# Side-chain changes in an antibody Fv directed at a YbjN domain-containing protein

The site on this YbjN domain-containing protein from Bacteroidota posed a problem of mixed chemistry. Its strands exposed aromatic and aliphatic side chains among polar and charged ones, with loops and a helix alongside, so a binder had to cover nonpolar surface while accommodating the polar groups around it. Structures and binding effects alike were computed with a model, and none was measured.

Target sequence: MDLNELMKKYADHIGGQYTQYDPDHSIIIIPVSGGRFQTVLGTVKKNELYNRKLIVLHSKVCSSSTSIDYKMLLEQTAFFNYCRFVIDQNYLQIEAVAAVDTLSEDTIKEMLQEVANLADQYEMKLTGSDIH

Starting Fv: VH: EVQLVQSGAEVKKPGSSVKVSCKASGYTFSAYFTSWVRQAPGQGLEWMGVIARNGSFINYAQKFQGRVTITADESTSTAYMELSSLRSEDTAVYYCARQHLWDPTYLQYWGQGTLVTVSS VL: NFMLTQPHSVSESPGKTVTISCTRSSGNIDLVPVQWYQQRPGSAPTTVIYENSNRPSGVPDRFSGSIDSSSNSASLTISGLKTEDEADYYCQSSEGFHSPLVFGGGTKLTVL

Predicted starting complex, target first:
């Protein structure tokens, strides 16, 4: 099954939404706990080092800021299965990367869900209300 | 070219409902969120709610919860905002706006606005 | 649960520089992007600054946006003021990327 079709099937199954808006970019809306949702960007790109197609899944957590304890975030990354923190274009993001040609159906579903869950969790922790 | 074209001005009586349409063109409608914003005469901008695609995700400002219904029809690329139990303070210009694809906090393109007048 | 506070009005002469402030009451302003919209009478708002400091195509470079984390505020700066800059200006942000949007109260810019 084509990777785009698989992501669409999964998104539809979980009550989310998959939209491909050009050959290399898609948006996946994934429901997360508490009636919230998370937006995941899928980017297909070529890895020049190994001549392979990669899928990059990422979701914004917040803008980067000197107020963020990045050492703590790096320590937390050790407990993730597929994901890491990155800073790209001045945003803190959750990111997962895999080779398209070796990616199993179960792995892409787990990656999509983990990206969304972690982005939601850390968005709430870093930007959410801590004062009434 | 991205365009959002709204339905025409309306005059309504208190207690009635109004439904404003926002027809999108120049982009894949289902790929974007559409927000609704209103502005009472001489007042500031006030966010009312947002809809993703065909109603997969909807979020309303607390002030309007229970009176506003935002819907979308993907087959016609049209978003709708219905406000019920109208009061004179609901007199305003109502705007639809398309959110940016990657930054949903950014209202990138705006409709021309629809004046709704609520008078007895 | 926060407010964005702007001055009600500002005025300045053509050719001069004006700065419009936007102060966030709670939460850290530099964690979620700030947009600035311009609205002329009878017209829909248009974007002059998005994501803190970026200009859309067609917006002159005399418009600039900035964030000051120490005062928890954003600023719109317009240099080389022209009479066509006379308008209402709104800042806008939110608590997070998937949270309700919040507008500032708006600032009427008069160019005298």
């Amino acid at each position: 099954m084509d990777l785009n079709e698989l992501m669409k099937k999964y998104a539809d199954h979980i009550g989310g939404q998959y939209t491909q808006y050009d050959p290399d970019h898609s948006i996946i809306i994934i429901p997360v706990s508490g009636g919230r949702f998370q937006t995941v960007l899928g980017t297909v790109k070529k890895n020049e080092l190994y001549n392979r197609k990669l899928i990059v899944l990422h979701s914004k957590v917040c803008s980067s800021s000197t107020s963020i304890d990045y050492k703590m975030l790096l320590e937390q990354t050790a407990f993730f299965n597929y994901c890491r923190f990155v800073i790209d274009q001045n945003y803190l993001q959750i990111e997962a990367v895999a080779a398209v040609d070796t990616l199993s159906e179960d792995t892409i579903k787990e990656m999509l869900q983990e990206v969304a869950n972690l982005a939601d969790q850390y968005e709430m922790k870093l930007t959410g209300s801590d004062i009434h | 070219e991205v365009q959002l074209v709204q339905s025409g001005a309306e005059v309504k009586k208190p207690g009635s409902s109004v439904k404003v349409s926002c027809k999108a063109s120049g982009y894949t409608f289902s790929a974007y969120f559409t927000s609704w914003v209103r502005q009472a005469p001489g007042q500031g901008l006030e966010w009312m709610g947002v809809i993703a695609r065909n109603g997969s995700f909807i979020n309303y400002a607390q002030k309007f919860q229970g009176r506003v219904t935002i819907t979308a029809d993907e087959s016609t690329s049209t978003a709708y905002m219905e406000l019920s139990s109208l009061r004179s303070e609901d007199t305003a210009v109502y705007y639809c706006a398309r959110q940016h694809l990657w930054d949903p906090t950014y209202l990138q393109y705006w409709g021309q606005g629809t004046l709704v007048t609520v008078s007895s | 649960n926060f407010m964005l506070t702007q001055p009600h009005s500002v005025s300045e002469s053509p050719g001069k520089t004006v700065t419009i402030s936007c102060t966030r009451s709670s939460g850290n302003i530099d964690l979620v992007p700030v947009q600035w919209y311009q609205q002329r009478p009878g017209s829909a708002p248009t974007t002059v600054i998005y994501e803190n400091s970026n200009r859309p195509s067609g917006v002159p470079d005399r418009f600039s946006g900035s964030i000051d984390s120490s005062s928890n505020s954003a600023s719109l700066t317009i240099s080389g003021l022209k009479t066509e800059d006379e308008a209402d200006y709104y800042c806008q942000s939110s608590e997070g990327f998937h949270s309700p949007l919040v507008f500032g109260g708006g600032t009427k810019l008069t160019v005298l």

Residues were numbered sequentially along each chain, without an antibody numbering scheme. Initially, the heavy chain lay over target strand residues including Q17, I27, I29 and F37, while the light chain reached target K60, C62, Y91, E123 and T127. Each variant was made from, and compared with, the best design up to that point, called the template.

(1) Light-chain E95D shortened a CDR-L3 glutamate that hydrogen-bonded to the backbone of target S129 and, through its own backbone, to target T127. The predicted effect was neutral, and the template stayed as it was. Aspartate kept the T127 bond and reached the S129 side chain, suggesting that either acid could serve here.

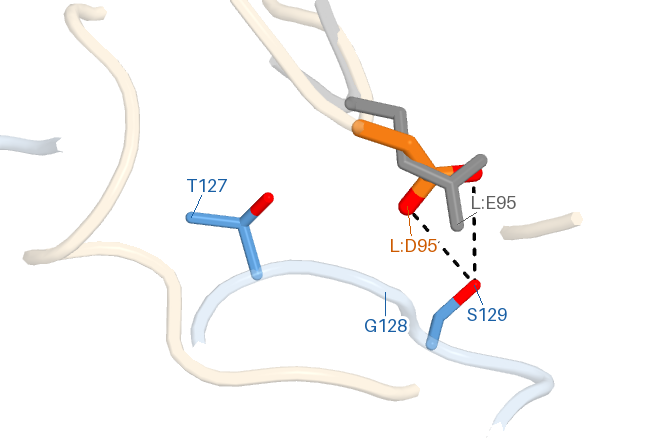
Light-chain E95D near target T127, G128 and S129, with the old side chain in gray, the new one in orange and target residues in blue. The close-ups each come from a single predicted structure, whose polar contacts are dashed; the text follows the consensus of the predictions, so the two can differ.

(2) Heavy-chain F57L/light-chain H98S replaced a phenylalanine that rested on target F37 and a histidine that contacted target F37 and Q38 and hydrogen-bonded to T39. Predicted binding was essentially unchanged, and neither change was kept. The leucine lay against target I29, while the serine touched F37 and formed a backbone hydrogen bond to target E123. These contacts may have offset those given up.

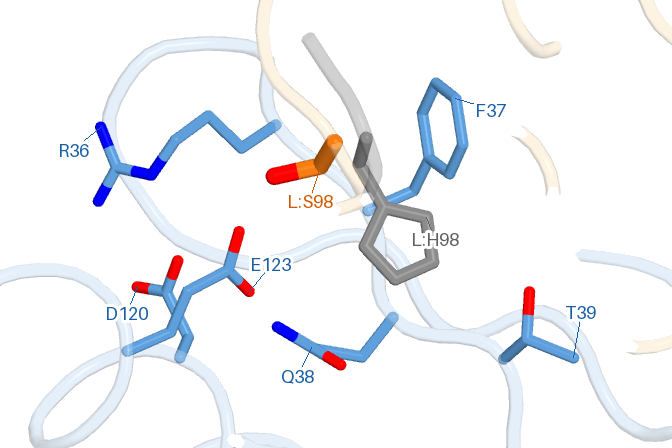
Light-chain H98S with target F37, Q38, T39 and E123.

(3) Light-chain P33E/H98S combined the same histidine replacement with a change to the CDR-L1 proline that sat against target Y91. The predicted effect was strongly negative, and the pair was discarded. The complex could not be modelled with confidence, leaving no contacts to interpret. Because H98S had been tolerated in variant 2, suspicion fell on exchanging a rigid proline for a flexible acid, although P33E was not tested alone.

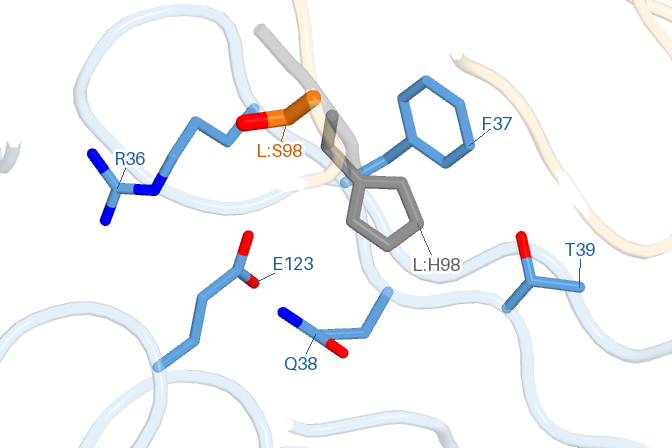
Light-chain H98S alongside target R36, F37, Q38, T39 and E123.

(4) Heavy-chain F57L, now on its own, removed the CDR-H2 ring that contacted target F37. The variant ranked level with the template and was not adopted. Leucine settled against target I29 and P31, apparently trading one nonpolar contact for others of similar value.

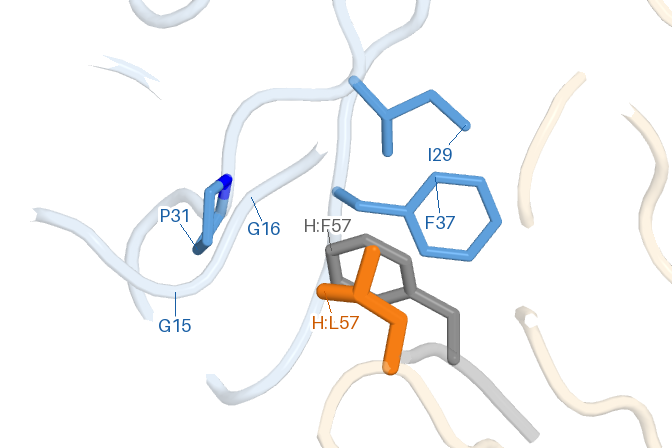
Heavy-chain F57L near target I29, P31 and F37.

(5) Light-chain F97I altered a CDR-L3 residue that lay across target K60, V61, C62 and Y91, with a backbone hydrogen bond to E123. The predicted effect was positive, and this variant became the template. Isoleucine retained the C62 and Y91 contacts and the backbone bond, while light-chain H98 moved its hydrogen bond from target T39 to Q38. A compact, branched side chain may have fitted better than the ring, though the contacts alone did not explain the gain.

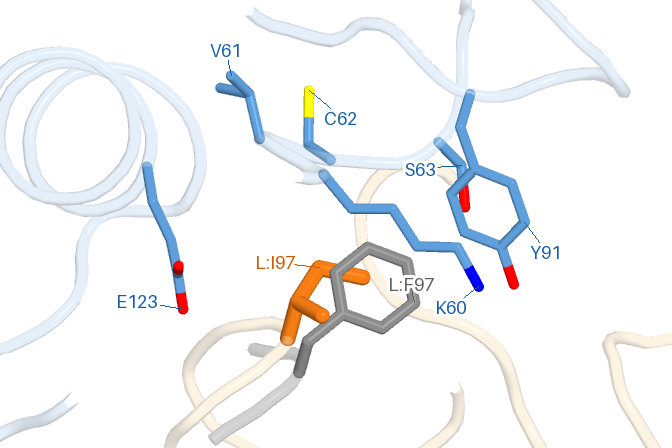
Light-chain F97I among target K60, V61, C62, Y91 and E123.

(6) Light-chain G96K added a long, basic side chain where glycine had made a backbone hydrogen bond to target S129. With a negative predicted effect, the change was dropped. Lysine formed a salt bridge with target D120 and touched E123 and M124, but also approached the like charge of target R36, and light-chain H98 lost hydrogen bonds to target T39 and E123. Repulsion, or the loss of glycine's backbone freedom, probably outweighed the salt bridge.

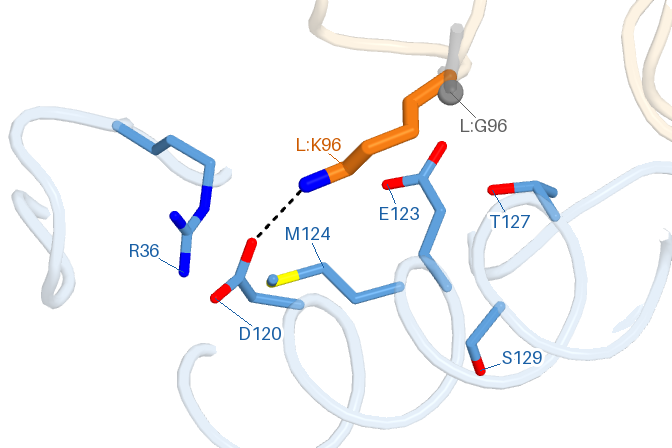
Light-chain G96K with target R36, D120, E123 and M124.

(7) Heavy-chain A52V enlarged a CDR-H2 alanine that only grazed target Q17 and I29. The change had a positive predicted effect and joined light-chain F97I in the template. Valine pressed against Q17, and light-chain H98 regained its hydrogen bond to target T39. The added bulk plausibly filled a gap that alanine had left open.

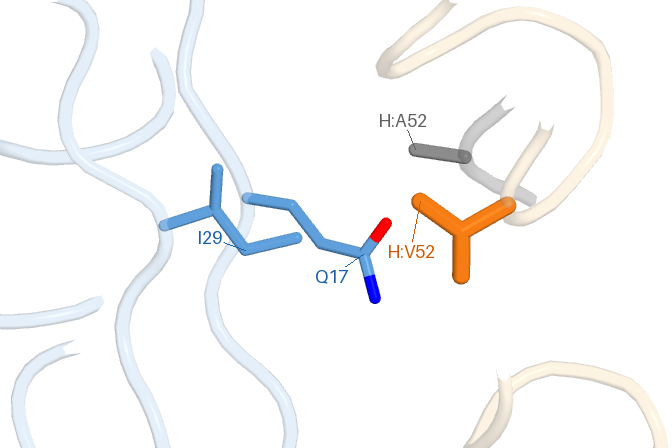
Heavy-chain A52V beside target Q17 and I29.

(8) Light-chain P33D/I97N put polar residues in place of the proline on target Y91 and the isoleucine on target K60, C62 and Y91. Their predicted effect was strongly negative, so the template stood. Aspartate formed a salt bridge with K60 and a hydrogen bond to Y91, while asparagine bonded to the target V61 backbone but lost C62. The new polar bonds may not have repaid the cost of shedding water and losing nonpolar contact, but neither change could be blamed individually.

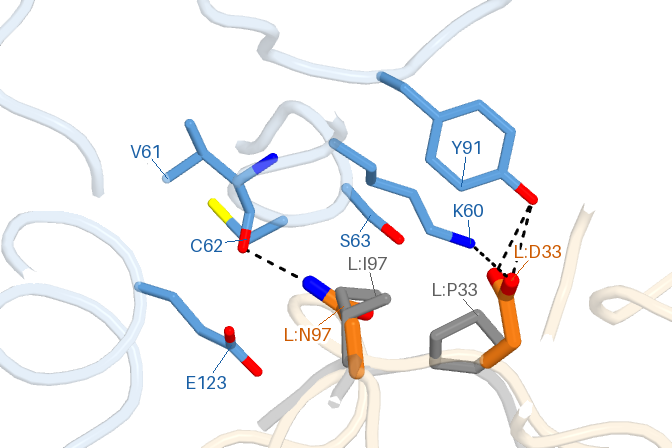
Light-chain P33D/I97N with target K60, V61, C62 and Y91.

(9) Heavy-chain L101W/light-chain G96E altered both third CDRs. The leucine had contacted target T19, I27 and I29, with a backbone hydrogen bond to T39, and the glycine had only brushed target E123 and T127. A large negative effect was predicted, and both changes were rejected. Tryptophan lay on target I27 and L41 without the backbone bond. Glutamate paired with target R36 but sat near the acidic D120 and E123, and light-chain H98 lost hydrogen bonds to target Q38 and E123. Excess bulk, repulsion or both could have been responsible.

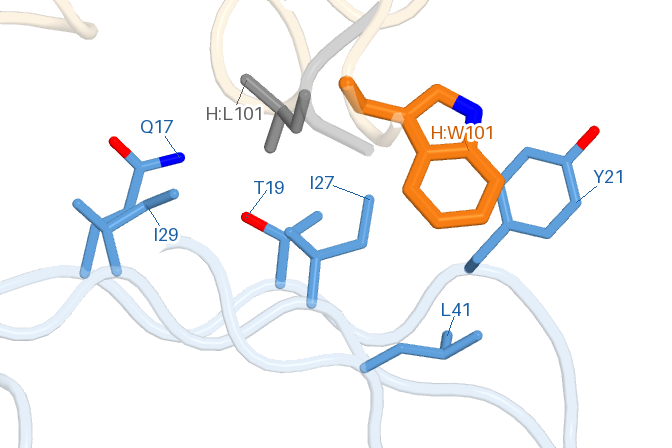
Heavy-chain L101W near target T19, I27, I29 and L41.

(10) Light-chain I97H introduced a polar ring where isoleucine met target K60, C62 and Y91. The predicted effect was strongly negative, and isoleucine was retained. Histidine kept K60 and added a hydrogen bond to target E123, but lost C62 and Y91. Phenylalanine and isoleucine had both touched those two residues, suggesting that nonpolar contact there mattered more than an extra hydrogen bond.

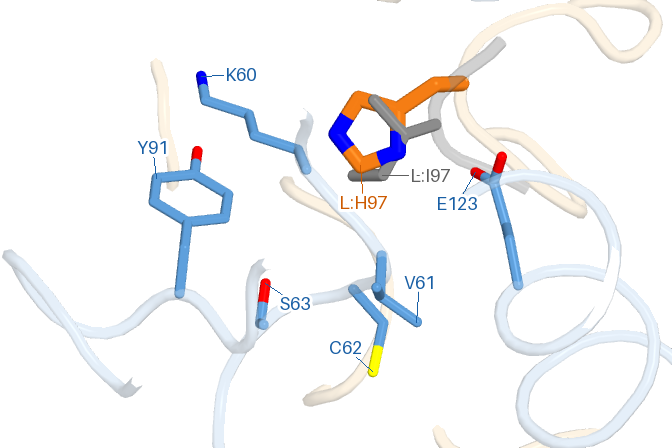
Light-chain I97H among target K60, C62, Y91 and E123.

(11) Heavy-chain S30L/light-chain L31Y replaced a serine whose backbone bonded to target Q17 and a leucine that contacted target C62 and I68. The pair was neutral in the prediction and was not carried forward. The new leucine made little contact, whereas tyrosine spread over target S65, S67, I68, L126 and T127 and preserved a backbone-to-backbone bond with target S63. The wider footprint brought no evident net gain, perhaps because other contacts, including that with C62, were lost.

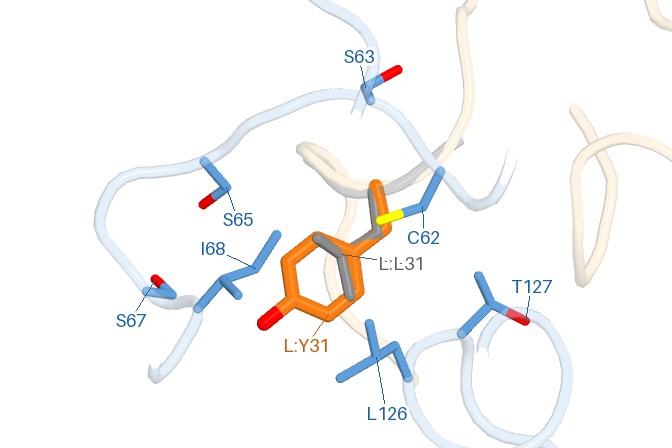
Light-chain L31Y with target C62, S63, I68, L126 and T127.

(12) Heavy-chain V52L lengthened the side chain resting on target Q17. No appreciable effect was predicted, and valine stayed. Leucine reached both Q17 and target I29, but heavy-chain F57 lost its own contact with I29. Bulk beyond valine therefore seemed merely to redistribute the packing.

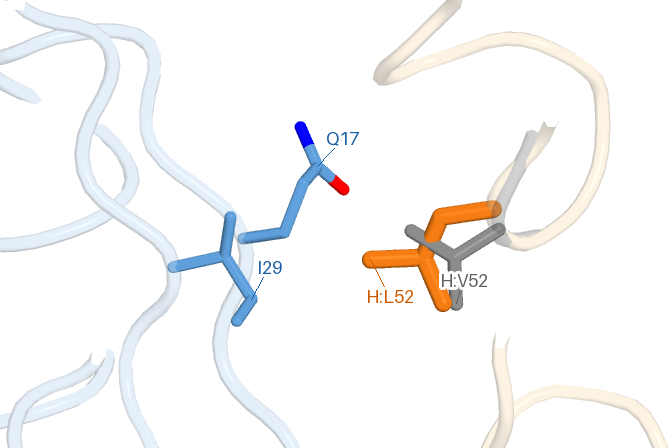
Heavy-chain V52L beside target Q17 and I29.

(13) Heavy-chain V52H/W102T changed the valine on target Q17 and the CDR-H3 tryptophan that covered target L41, H58, S59 and K60. The predicted effect was negative and large, leaving the template in place. Histidine touched target Q17 and I29, while threonine kept only L41 and a backbone hydrogen bond to K60. Loss of the broad indole surface was a likely cause, although a penalty from the histidine could not be excluded.

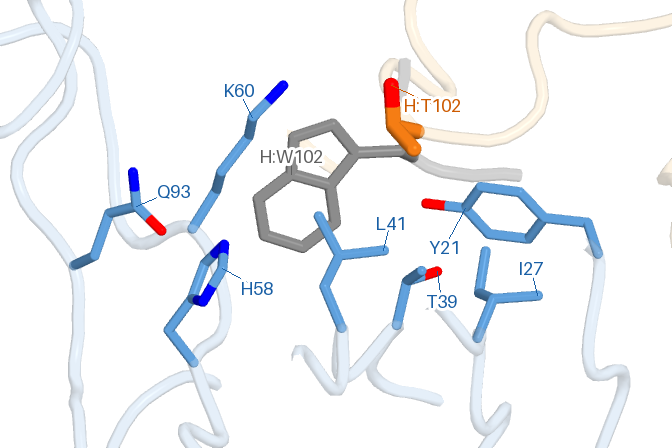
Heavy-chain W102T near target I27, L41, H58 and K60.

(14) Heavy-chain F57M/light-chain D30R replaced the ring on target I29 and F37 and reversed the charge of an aspartate hydrogen-bonded to target S65. This combination was set aside after a strongly negative prediction. Methionine maintained both nonpolar contacts and added target G16, whereas arginine scarcely reached S63 and S65. The earlier tolerance of heavy-chain F57L pointed toward the arginine, but the two changes were not separated.

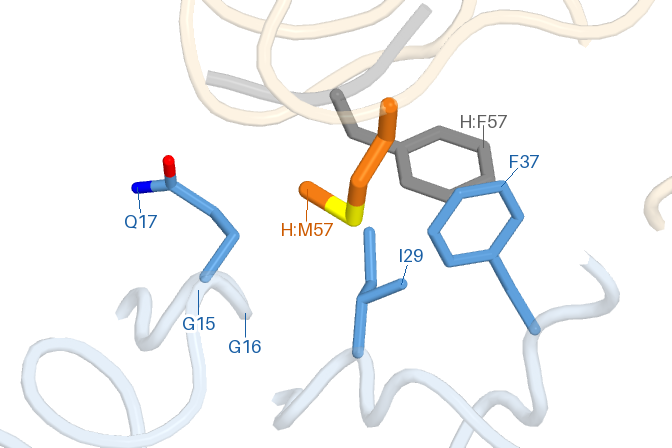
Heavy-chain F57M with target G16, I29 and F37.

(15) Heavy-chain D103L removed the CDR-H3 acid that formed a salt bridge with target K60. The predicted effect was negligible, and the template kept its aspartate. Leucine only skimmed target K60 and Y91. The salt bridge thus appeared to contribute little overall, as can happen when water solvates the separate charges about as well.

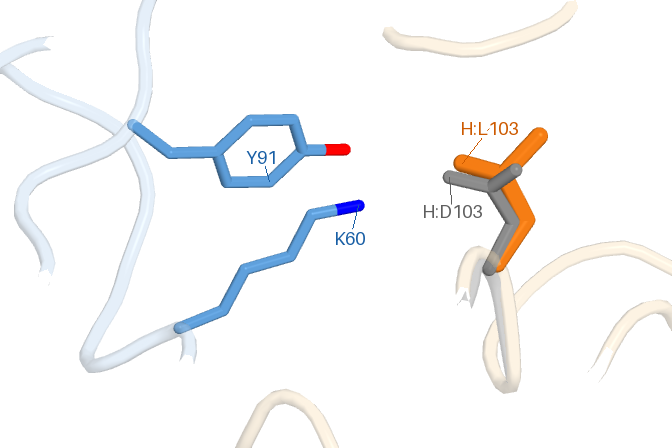
Heavy-chain D103L beside target K60 and Y91.

(16) Heavy-chain H100D/P104L changed two CDR-H3 residues, a histidine in marginal contact with target Y21 and I27 and a proline with no consistent target contact. The predicted effect was positive, and both entered the template. Aspartate lay against Y21 and hydrogen-bonded to it, and leucine contacted target T39. Heavy-chain W102 also gained contact with Y21, while heavy-chain S30 and A31 lost backbone bonds to the target. Fuller engagement of CDR-H3 probably outweighed those losses, with the credit belonging to the pair.

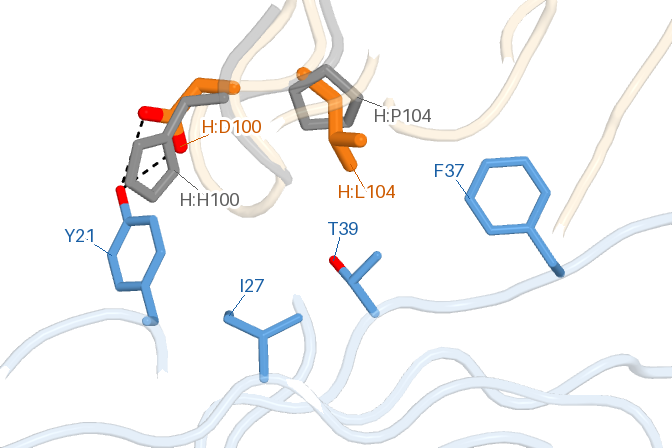
Heavy-chain H100D/P104L with target Y21, I27, F37 and T39.

The best design overall was variant 16, which carried heavy-chain A52V/H100D/P104L and light-chain F97I. Its predicted binding was far better than that of the starting Fv, and its interface was modelled with confidence.

Final Fv: VH: EVQLVQSGAEVKKPGSSVKVSCKASGYTFSAYFTSWVRQAPGQGLEWMGVIVRNGSFINYAQKFQGRVTITADESTSTAYMELSSLRSEDTAVYYCARQDLWDLTYLQYWGQGTLVTVSS VL: NFMLTQPHSVSESPGKTVTISCTRSSGNIDLVPVQWYQQRPGSAPTTVIYENSNRPSGVPDRFSGSIDSSSNSASLTISGLKTEDEADYYCQSSEGIHSPLVFGGGTKLTVL

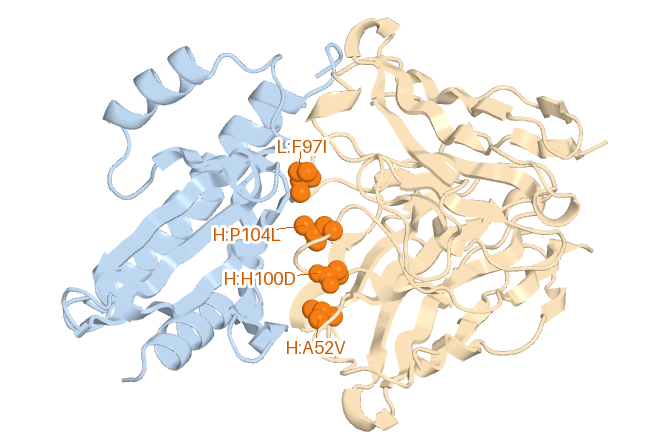
The whole final complex, with the target in pale blue, the binder in pale orange and side chains that differ from the start as orange spheres.

Taken together, the predictions favored well-fitted nonpolar side chains supported by hydrogen bonds. The clearest preference was at light-chain position 97, facing target C62 and Y91, where isoleucine surpassed phenylalanine and histidine fared far worse. Heavy-chain position 52 favored valine or leucine over alanine against target Q17. Heavy-chain L101 and the large aromatic W102 covered the target strands, best flanked by the pair D100 and L104, which engaged target Y21 and T39. Light-chain positions 31, 95 and 98 and heavy-chain positions 30, 57 and 103 each accepted an alternative with little predicted effect.

The predictions argued against polar residues at light-chain position 97 and against charge at light-chain G96, which lay near both basic and acidic target residues. Acids at light-chain P33, arginine at light-chain D30, a larger heavy-chain L101 and a smaller heavy-chain W102 also appeared unfavorable, though only paired changes supported this. Every variant modelled with a new salt bridge ranked below its template, so this site seemed to reward shape and nonpolar fit more than added charge pairs.